The surface this nanobody covers is built from short stretches of helix and the loops beside them, with a tryptophan and an isoleucine set among charged side chains. It belongs to a transcriptional regulator from Brevibacillus, and the sequence may represent just one domain of that protein.

Target: MTGLGKTRTKLGEWLDERGIKQQWLIKESGLSKSTISNATSKLDHYPHYLNMSKIVEALKKIDASVTNETFWPTQKNSEVEGE

Starting nanobody: QVQLVESGGGLVQPGGSLRLSCAASGSTSNRIIMGWYRQAPGKQRELVAHIFSTGKINYADSVKGRFTISRDNAKNTVYLQMNSLKPEDTAVYYCNELNAEGLDSDGSSGGTLTSWGQGTQVTVSS

Predicted starting complex, target first:
Amino acid sequence: MTGLGKTRTKLGEWLDERGIKQQWLIKESGLSKSTISNATSKLDHYPHYLNMSKIVEALKKIDASVTNETFWPTQKNSEVEGE
Amino acid sequence: QVQLVESGGGLVQPGGSLRLSCAASGSTSNRIIMGWYRQAPGKQRELVAHIFSTGKINYADSVKGRFTISRDNAKNTVYLQMNSLKPEDTAVYYCNELNAEGLDSDGSSGGTLTSWGQGTQVTVSS
């Protein structure tokens, strides 16, 4: 759990665990500061799919195994299937 | 600007051990990653292990439980302890550093500086 009470998305936590600054990701993805800030700190917000791709492409320079699902899993909240 | 010097490679029998070292000169507190990649003949370079500035460690699945990455921040040195070596571990092992420091032409901090060592050969053969 974050010890500071700071709101972090899965992407935000992934960066914090690794010491990766948002400014690095802004530069490497080519996305705006506000886009990255929302992606790291706005819990109910999924980026547009093109922006997801740019973020993942940048982060693959650090860990080639990351995918969209790493940070933005497919919704499964209201659908009850025979799992 | 950063120079990386690997050492510790060699010839070893299956089941044996080696310890690789990588000393970095010019490293800063803005280092993101130090770690190891390897490249076998005819194959693409692949990740072996990373250690992040926070101490978080990531291993390739093929080496988990056998290899251990560690570092000495005072010496700017990262180590790879390789145990239970197999013939498929035969490769040139490269030290790698990713640093988030650089100045863009507009005067902002940014960019990525990636540095590679010269490589050290590890051969696992009977």

All structures and binding changes described here are computed predictions, and none comes from the lab. In the starting model, the binder's CDR1 loop places Ile32 against target Trp24 and Ile33 against target Ile62, while its Asn30 hydrogen-bonds to target Lys21. CDR2 spans target Glu17, Arg18 and Ile62, and CDR3 reaches target Trp24, Glu28 and Ile62. Each step makes one or more swaps in the current lead, the best binder so far, and is judged against it.

Ile33Pro, in CDR1, is predicted to be strongly deleterious. The isoleucine rests on target Ile62, whereas the proline variant cannot be placed on the target reliably. Proline restricts the backbone and removes its amide hydrogen, so it may distort the loop.

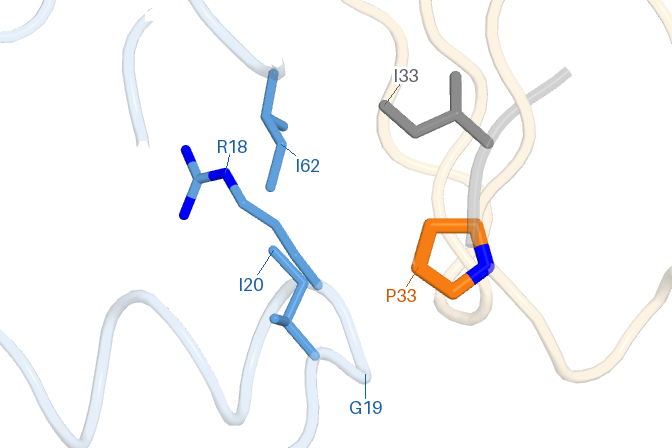
Ile33Pro near target Arg18, Ile20 and Ile62, with the old side chain gray, the new one orange and target residues blue. In every panel, a dashed line is a polar contact in that particular model; the text counts only contacts that most of the models share.

With Phe52Leu, in CDR2, the modelled interface deteriorates sharply. Phenylalanine lies against both target Arg18 and Ile62. Leucine yields no dependable binding geometry, perhaps because it is too small to bridge the two.

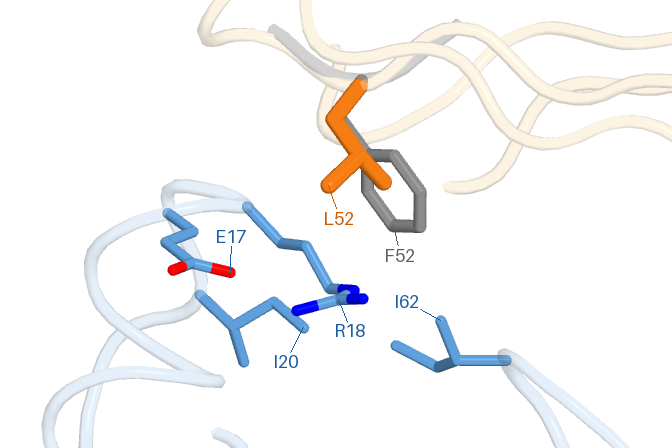
Phe52Leu superimposed on the current lead's pose, with target Arg18, Ile20 and Ile62.

Thr54Glu, also in CDR2, is predicted to bind far worse. Threonine hydrogen-bonds to the backbone of target Glu17 and nestles against Glu17 and Arg18. The variant's placement is uncertain, but a longer, negative side chain plausibly suits this acidic helix end poorly.

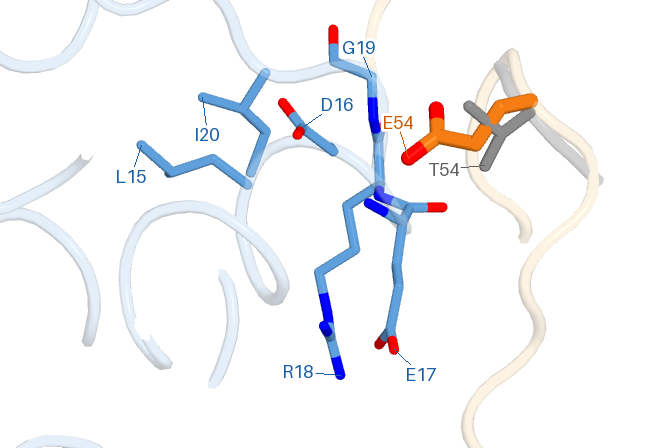
Thr54Glu overlaid on the current lead's pose, beside target Asp16, Glu17 and Arg18.

Phe52Val decreases predicted affinity steeply. The ring's contacts with target Arg18 and Ile62 give way to an unresolved arrangement. Valine is shorter than leucine and probably covers even less of that surface.

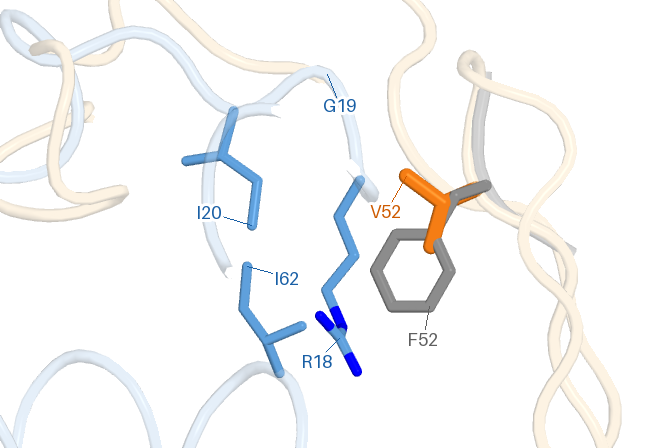
Phe52Val placed on the current lead's pose, near target Arg18, Gly19 and Ile62.

Lys56Arg, in CDR2, is predicted to be neutral, so lysine stays. Both side chains lean on target Glu17 and Arg18, forming a salt bridge with the first while holding a positive charge near the second. The balance of attraction and repulsion appears unchanged.

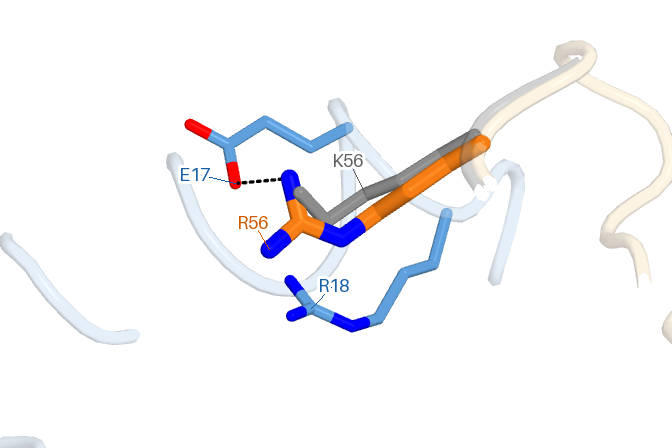
Lys56Arg alongside target Glu17 and Arg18.

Phe52Ile is predicted to diminish binding greatly. No trustworthy placement replaces the phenylalanine's fit against target Arg18 and Ile62. Three aliphatic replacements now fare alike, suggesting that the ring's breadth matters beyond hydrophobicity alone.

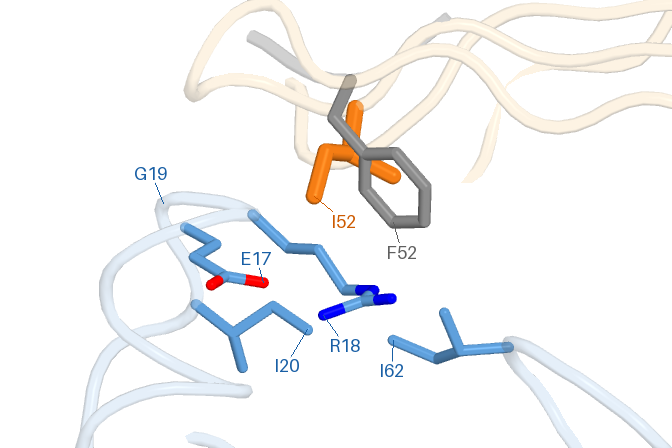
Phe52Ile mapped onto the current lead's pose, with target Arg18, Ile20 and Ile62.

Ile32Val and Leu98Met together are predicted to be deleterious. In the current lead, Ile32 touches target Trp24, and Leu98 in CDR3 touches target Ile62; the variant's contacts are uncertain. Shortening one side chain and making the other more flexible may loosen the packing, but their effects cannot be separated.

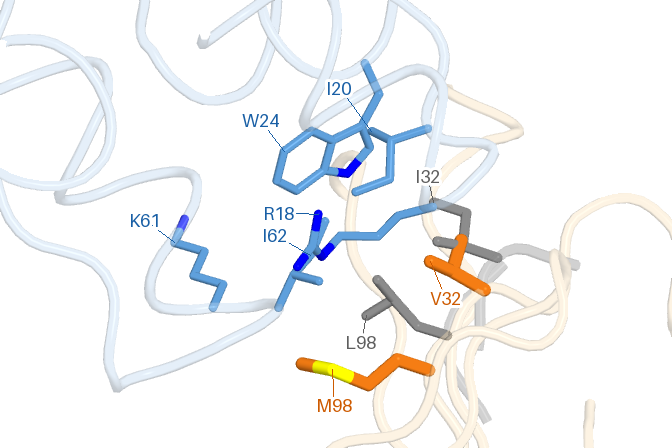
Ile32Val and Leu98Met near target Trp24, Lys61 and Ile62.

Ala100Leu and Gly111Leu, both in CDR3, make the modelled interface deteriorate. Ala100 only grazes target Trp24, and Gly111 brushes target Trp24, Lys27 and Glu28. The variant has no well-defined placement, and either leucine might crowd the site or reshape the loop.

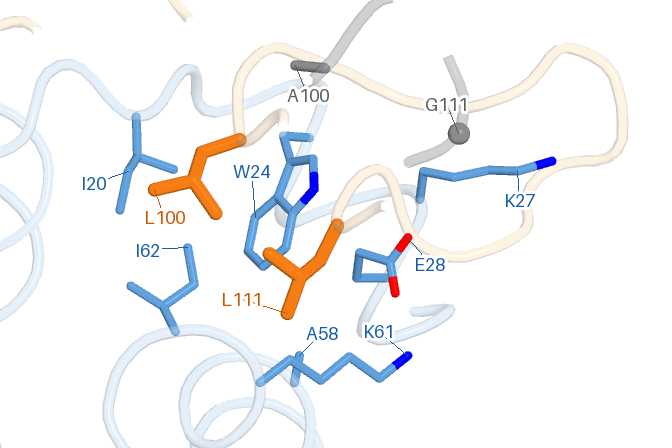
Ala100Leu and Gly111Leu overlaid on the current lead's pose, near target Trp24, Lys27 and Glu28.

Thr112Phe, in CDR3, is predicted to bind worse. Threonine hydrogen-bonds to target Trp24 and Glu28, while the variant cannot be positioned with confidence. Trading a small hydroxyl-bearing side chain for a bulky ring probably sacrifices those bonds.

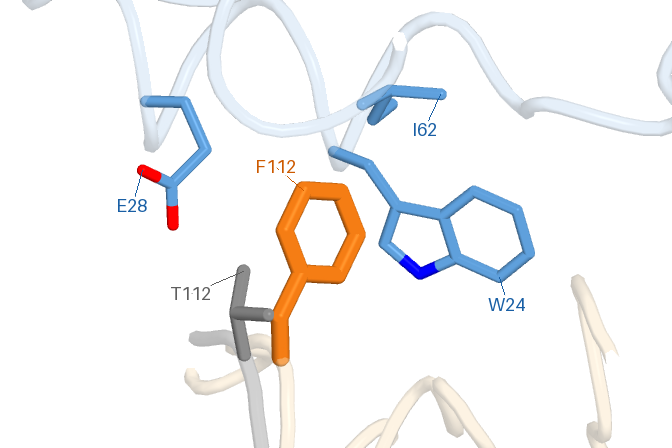
Thr112Phe with target Trp24, Glu28 and Ile62.

Pairing His50Asn with Ser53Asn in CDR2 decreases predicted affinity. His50 hydrogen-bonds to the backbone of target Ile62, and Ser53 skims target Arg18 and Gly19. The new contacts are unclear. Asparagine may fall short of the histidine's partner, although either swap could be responsible.

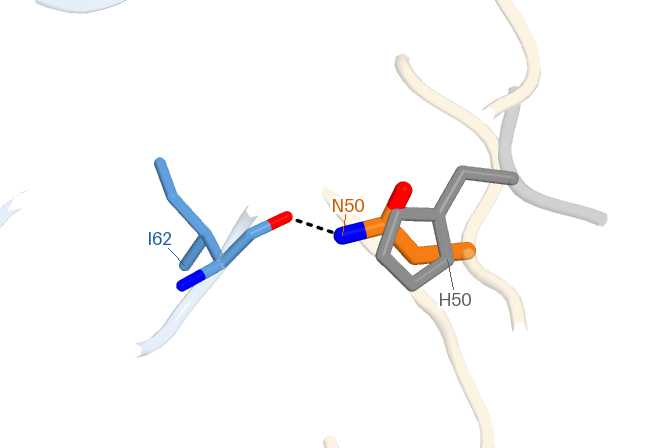
His50Asn next to target Ile62.

Ile33Lys is predicted to boost binding, and it enters the current lead. Where isoleucine makes a nonpolar contact with target Ile62, lysine hydrogen-bonds to that residue's backbone. Ile62 ends a helix, where carbonyl oxygens are often free, so a long, positive donor plausibly suits it. Proline at this position offers no such donor.

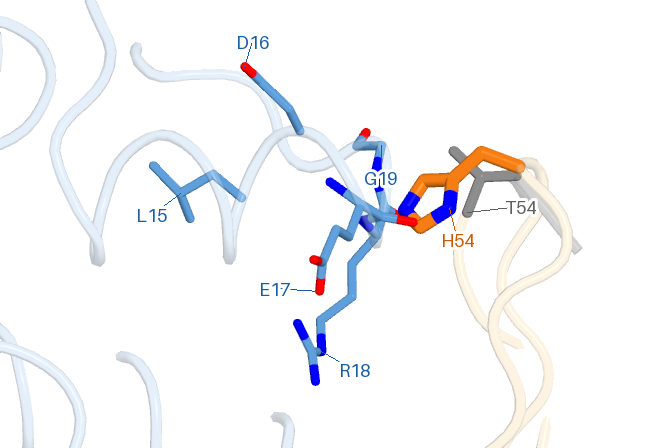
Thr54His superimposed on the current lead's pose, near target Asp16, Glu17 and Arg18.

That last close-up belongs to Thr54His, a step that comes just before Ile33Lys and is predicted to bind far worse than the starting design. The threonine's backbone hydrogen bond to target Glu17 and its packing on Glu17 and Arg18 give way to an uncertain placement, perhaps because the ring is too bulky. Threonine therefore stays, and Ile33Lys is made in the starting design.

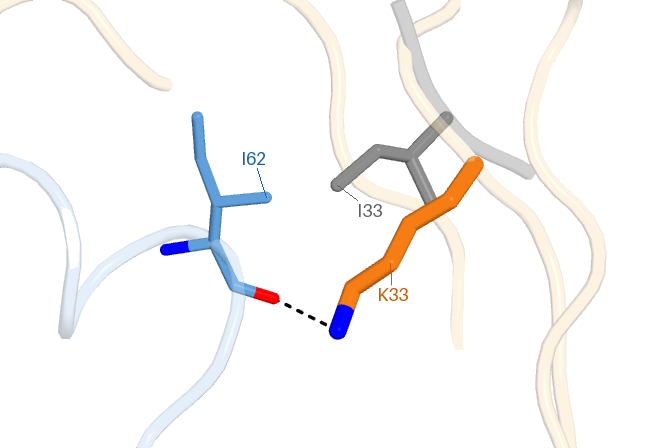
Ile33Lys beside target Ile62.

Thr54Asn, made in the lead carrying Lys33, is predicted to be strongly deleterious. The threonine's hold on target Glu17 and Arg18 gives way to an ill-defined complex. Asparagine can also donate a hydrogen bond, so the contacts do not explain so large a loss.

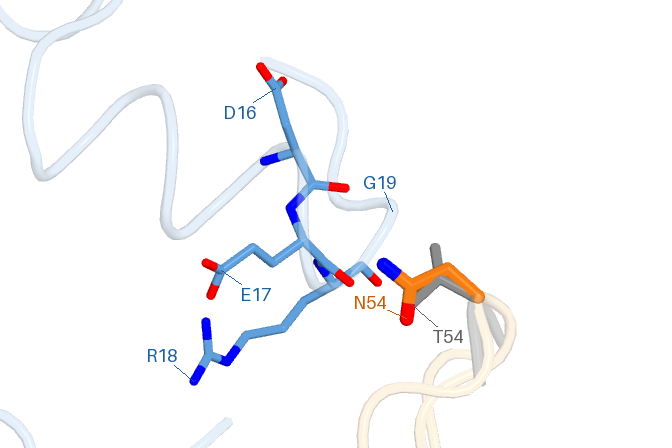
Thr54Asn placed on the current lead's pose, near target Glu17, Arg18 and Gly19.

With Lys56Phe, the modelled interface improves, and the swap is carried forward. Phenylalanine still lies against target Glu17 and Arg18, but both the salt bridge and the like-charge encounter disappear. Since lysine and arginine perform similarly here, relief from repulsion, or the ring's broader surface, may outweigh the lost attraction.

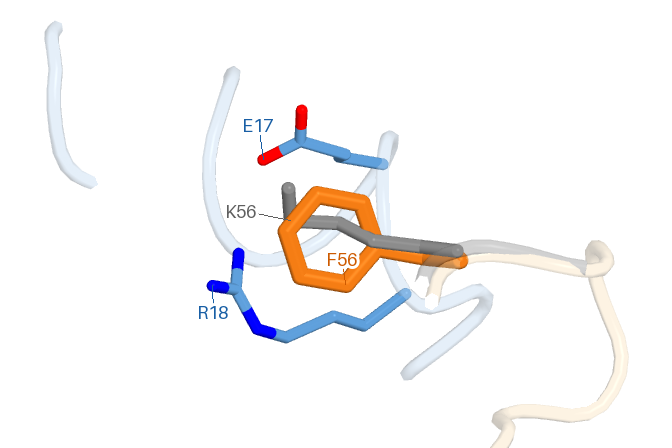
Lys56Phe alongside target Glu17 and Arg18.

Asn30Gly in CDR1 and Gly111Gln in CDR3 together increase predicted affinity, and both join the current lead. Asn30 has already lost its steady target contact before this step, and Gly111 only brushes target Trp24 and Glu28. Neither replacement makes a consistent contact. Elsewhere, binder Ile32 regains packing on target Trp24, binder His50 meets target Asp63, and binder Thr112 recovers its hydrogen bond to Trp24. The benefit may come indirectly from the loops settling differently, and neither swap can be credited alone.

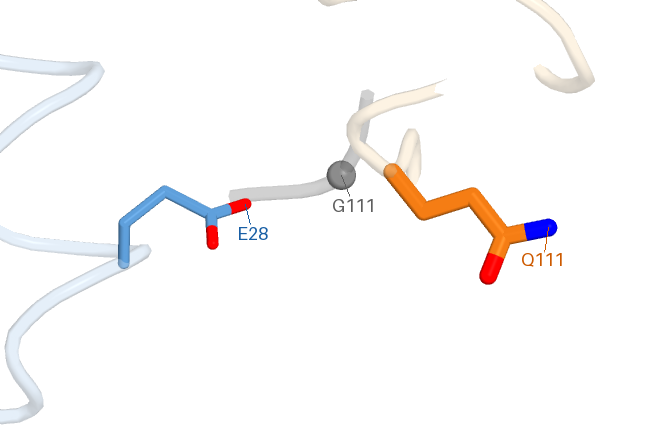
Gly111Gln near target Glu28.

Thr54Asn, repeated in this new background, is predicted to be neutral, so threonine remains. Asparagine keeps the hydrogen bond to the target Glu17 backbone, while its packing shifts from Glu17 and Arg18 to Arg18 and Gly19. Binder Lys33 also gains packing against target Ile62. The intervening swaps may let the interface absorb a change that was costly before.

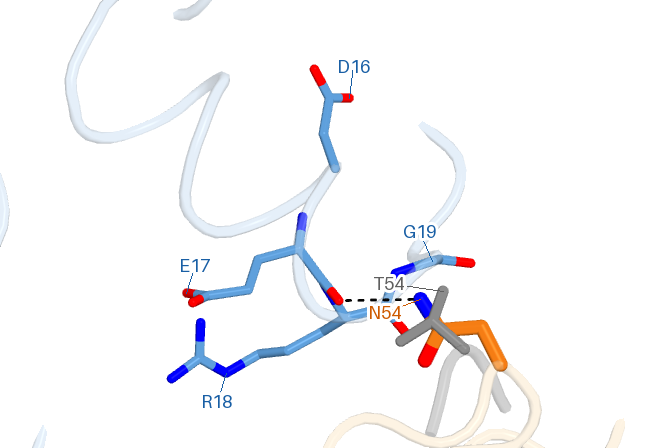
Thr54Asn with target Asp16, Glu17, Arg18 and Gly19.

The best design overall carries Asn30Gly, Ile33Lys, Lys56Phe and Gly111Gln. It is predicted to bind far better than the starting nanobody, though confidence in its modelled interface is moderate.

Final nanobody: QVQLVESGGGLVQPGGSLRLSCAASGSTSGRIKMGWYRQAPGKQRELVAHIFSTGFINYADSVKGRFTISRDNAKNTVYLQMNSLKPEDTAVYYCNELNAEGLDSDGSSGQTLTSWGQGTQVTVSS

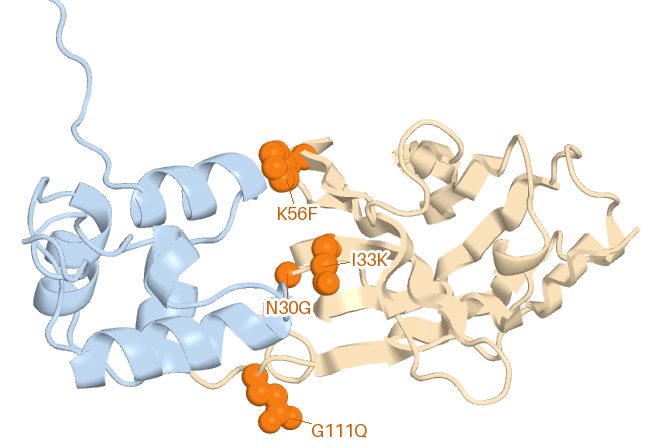
The final complex, with the target pale blue, the binder pale orange and side chains that differ from the start as orange spheres.

The predictions favor a binder that combines nonpolar packing with hydrogen bonds to the target's helix ends. Around target Glu17 and Arg18, they favor phenylalanine at binder positions 52 and 56, with a compact hydrogen-bonding residue at 54, most dependably threonine. Around target Ile62 and Asp63, they favor a long donor such as binder Lys33, supported by His50 and hydrophobic Leu98. At target Trp24 and Glu28, they favor small, polar Thr112 on the binder, with Ile32 bridging target Trp24 and Ile62. The evidence for positions 32, 50 and 98 comes only from paired swaps, as does that for Gly30 and Gln111.

On the binder, the predictions disfavor proline at 33, aliphatic replacements at 52, glutamate or histidine at 54, phenylalanine at 112, and leucines at 100 and 111 together. Asparagine at 54 is tolerated in only one of the two backgrounds tried, so it needs reassessing whenever the surrounding design changes.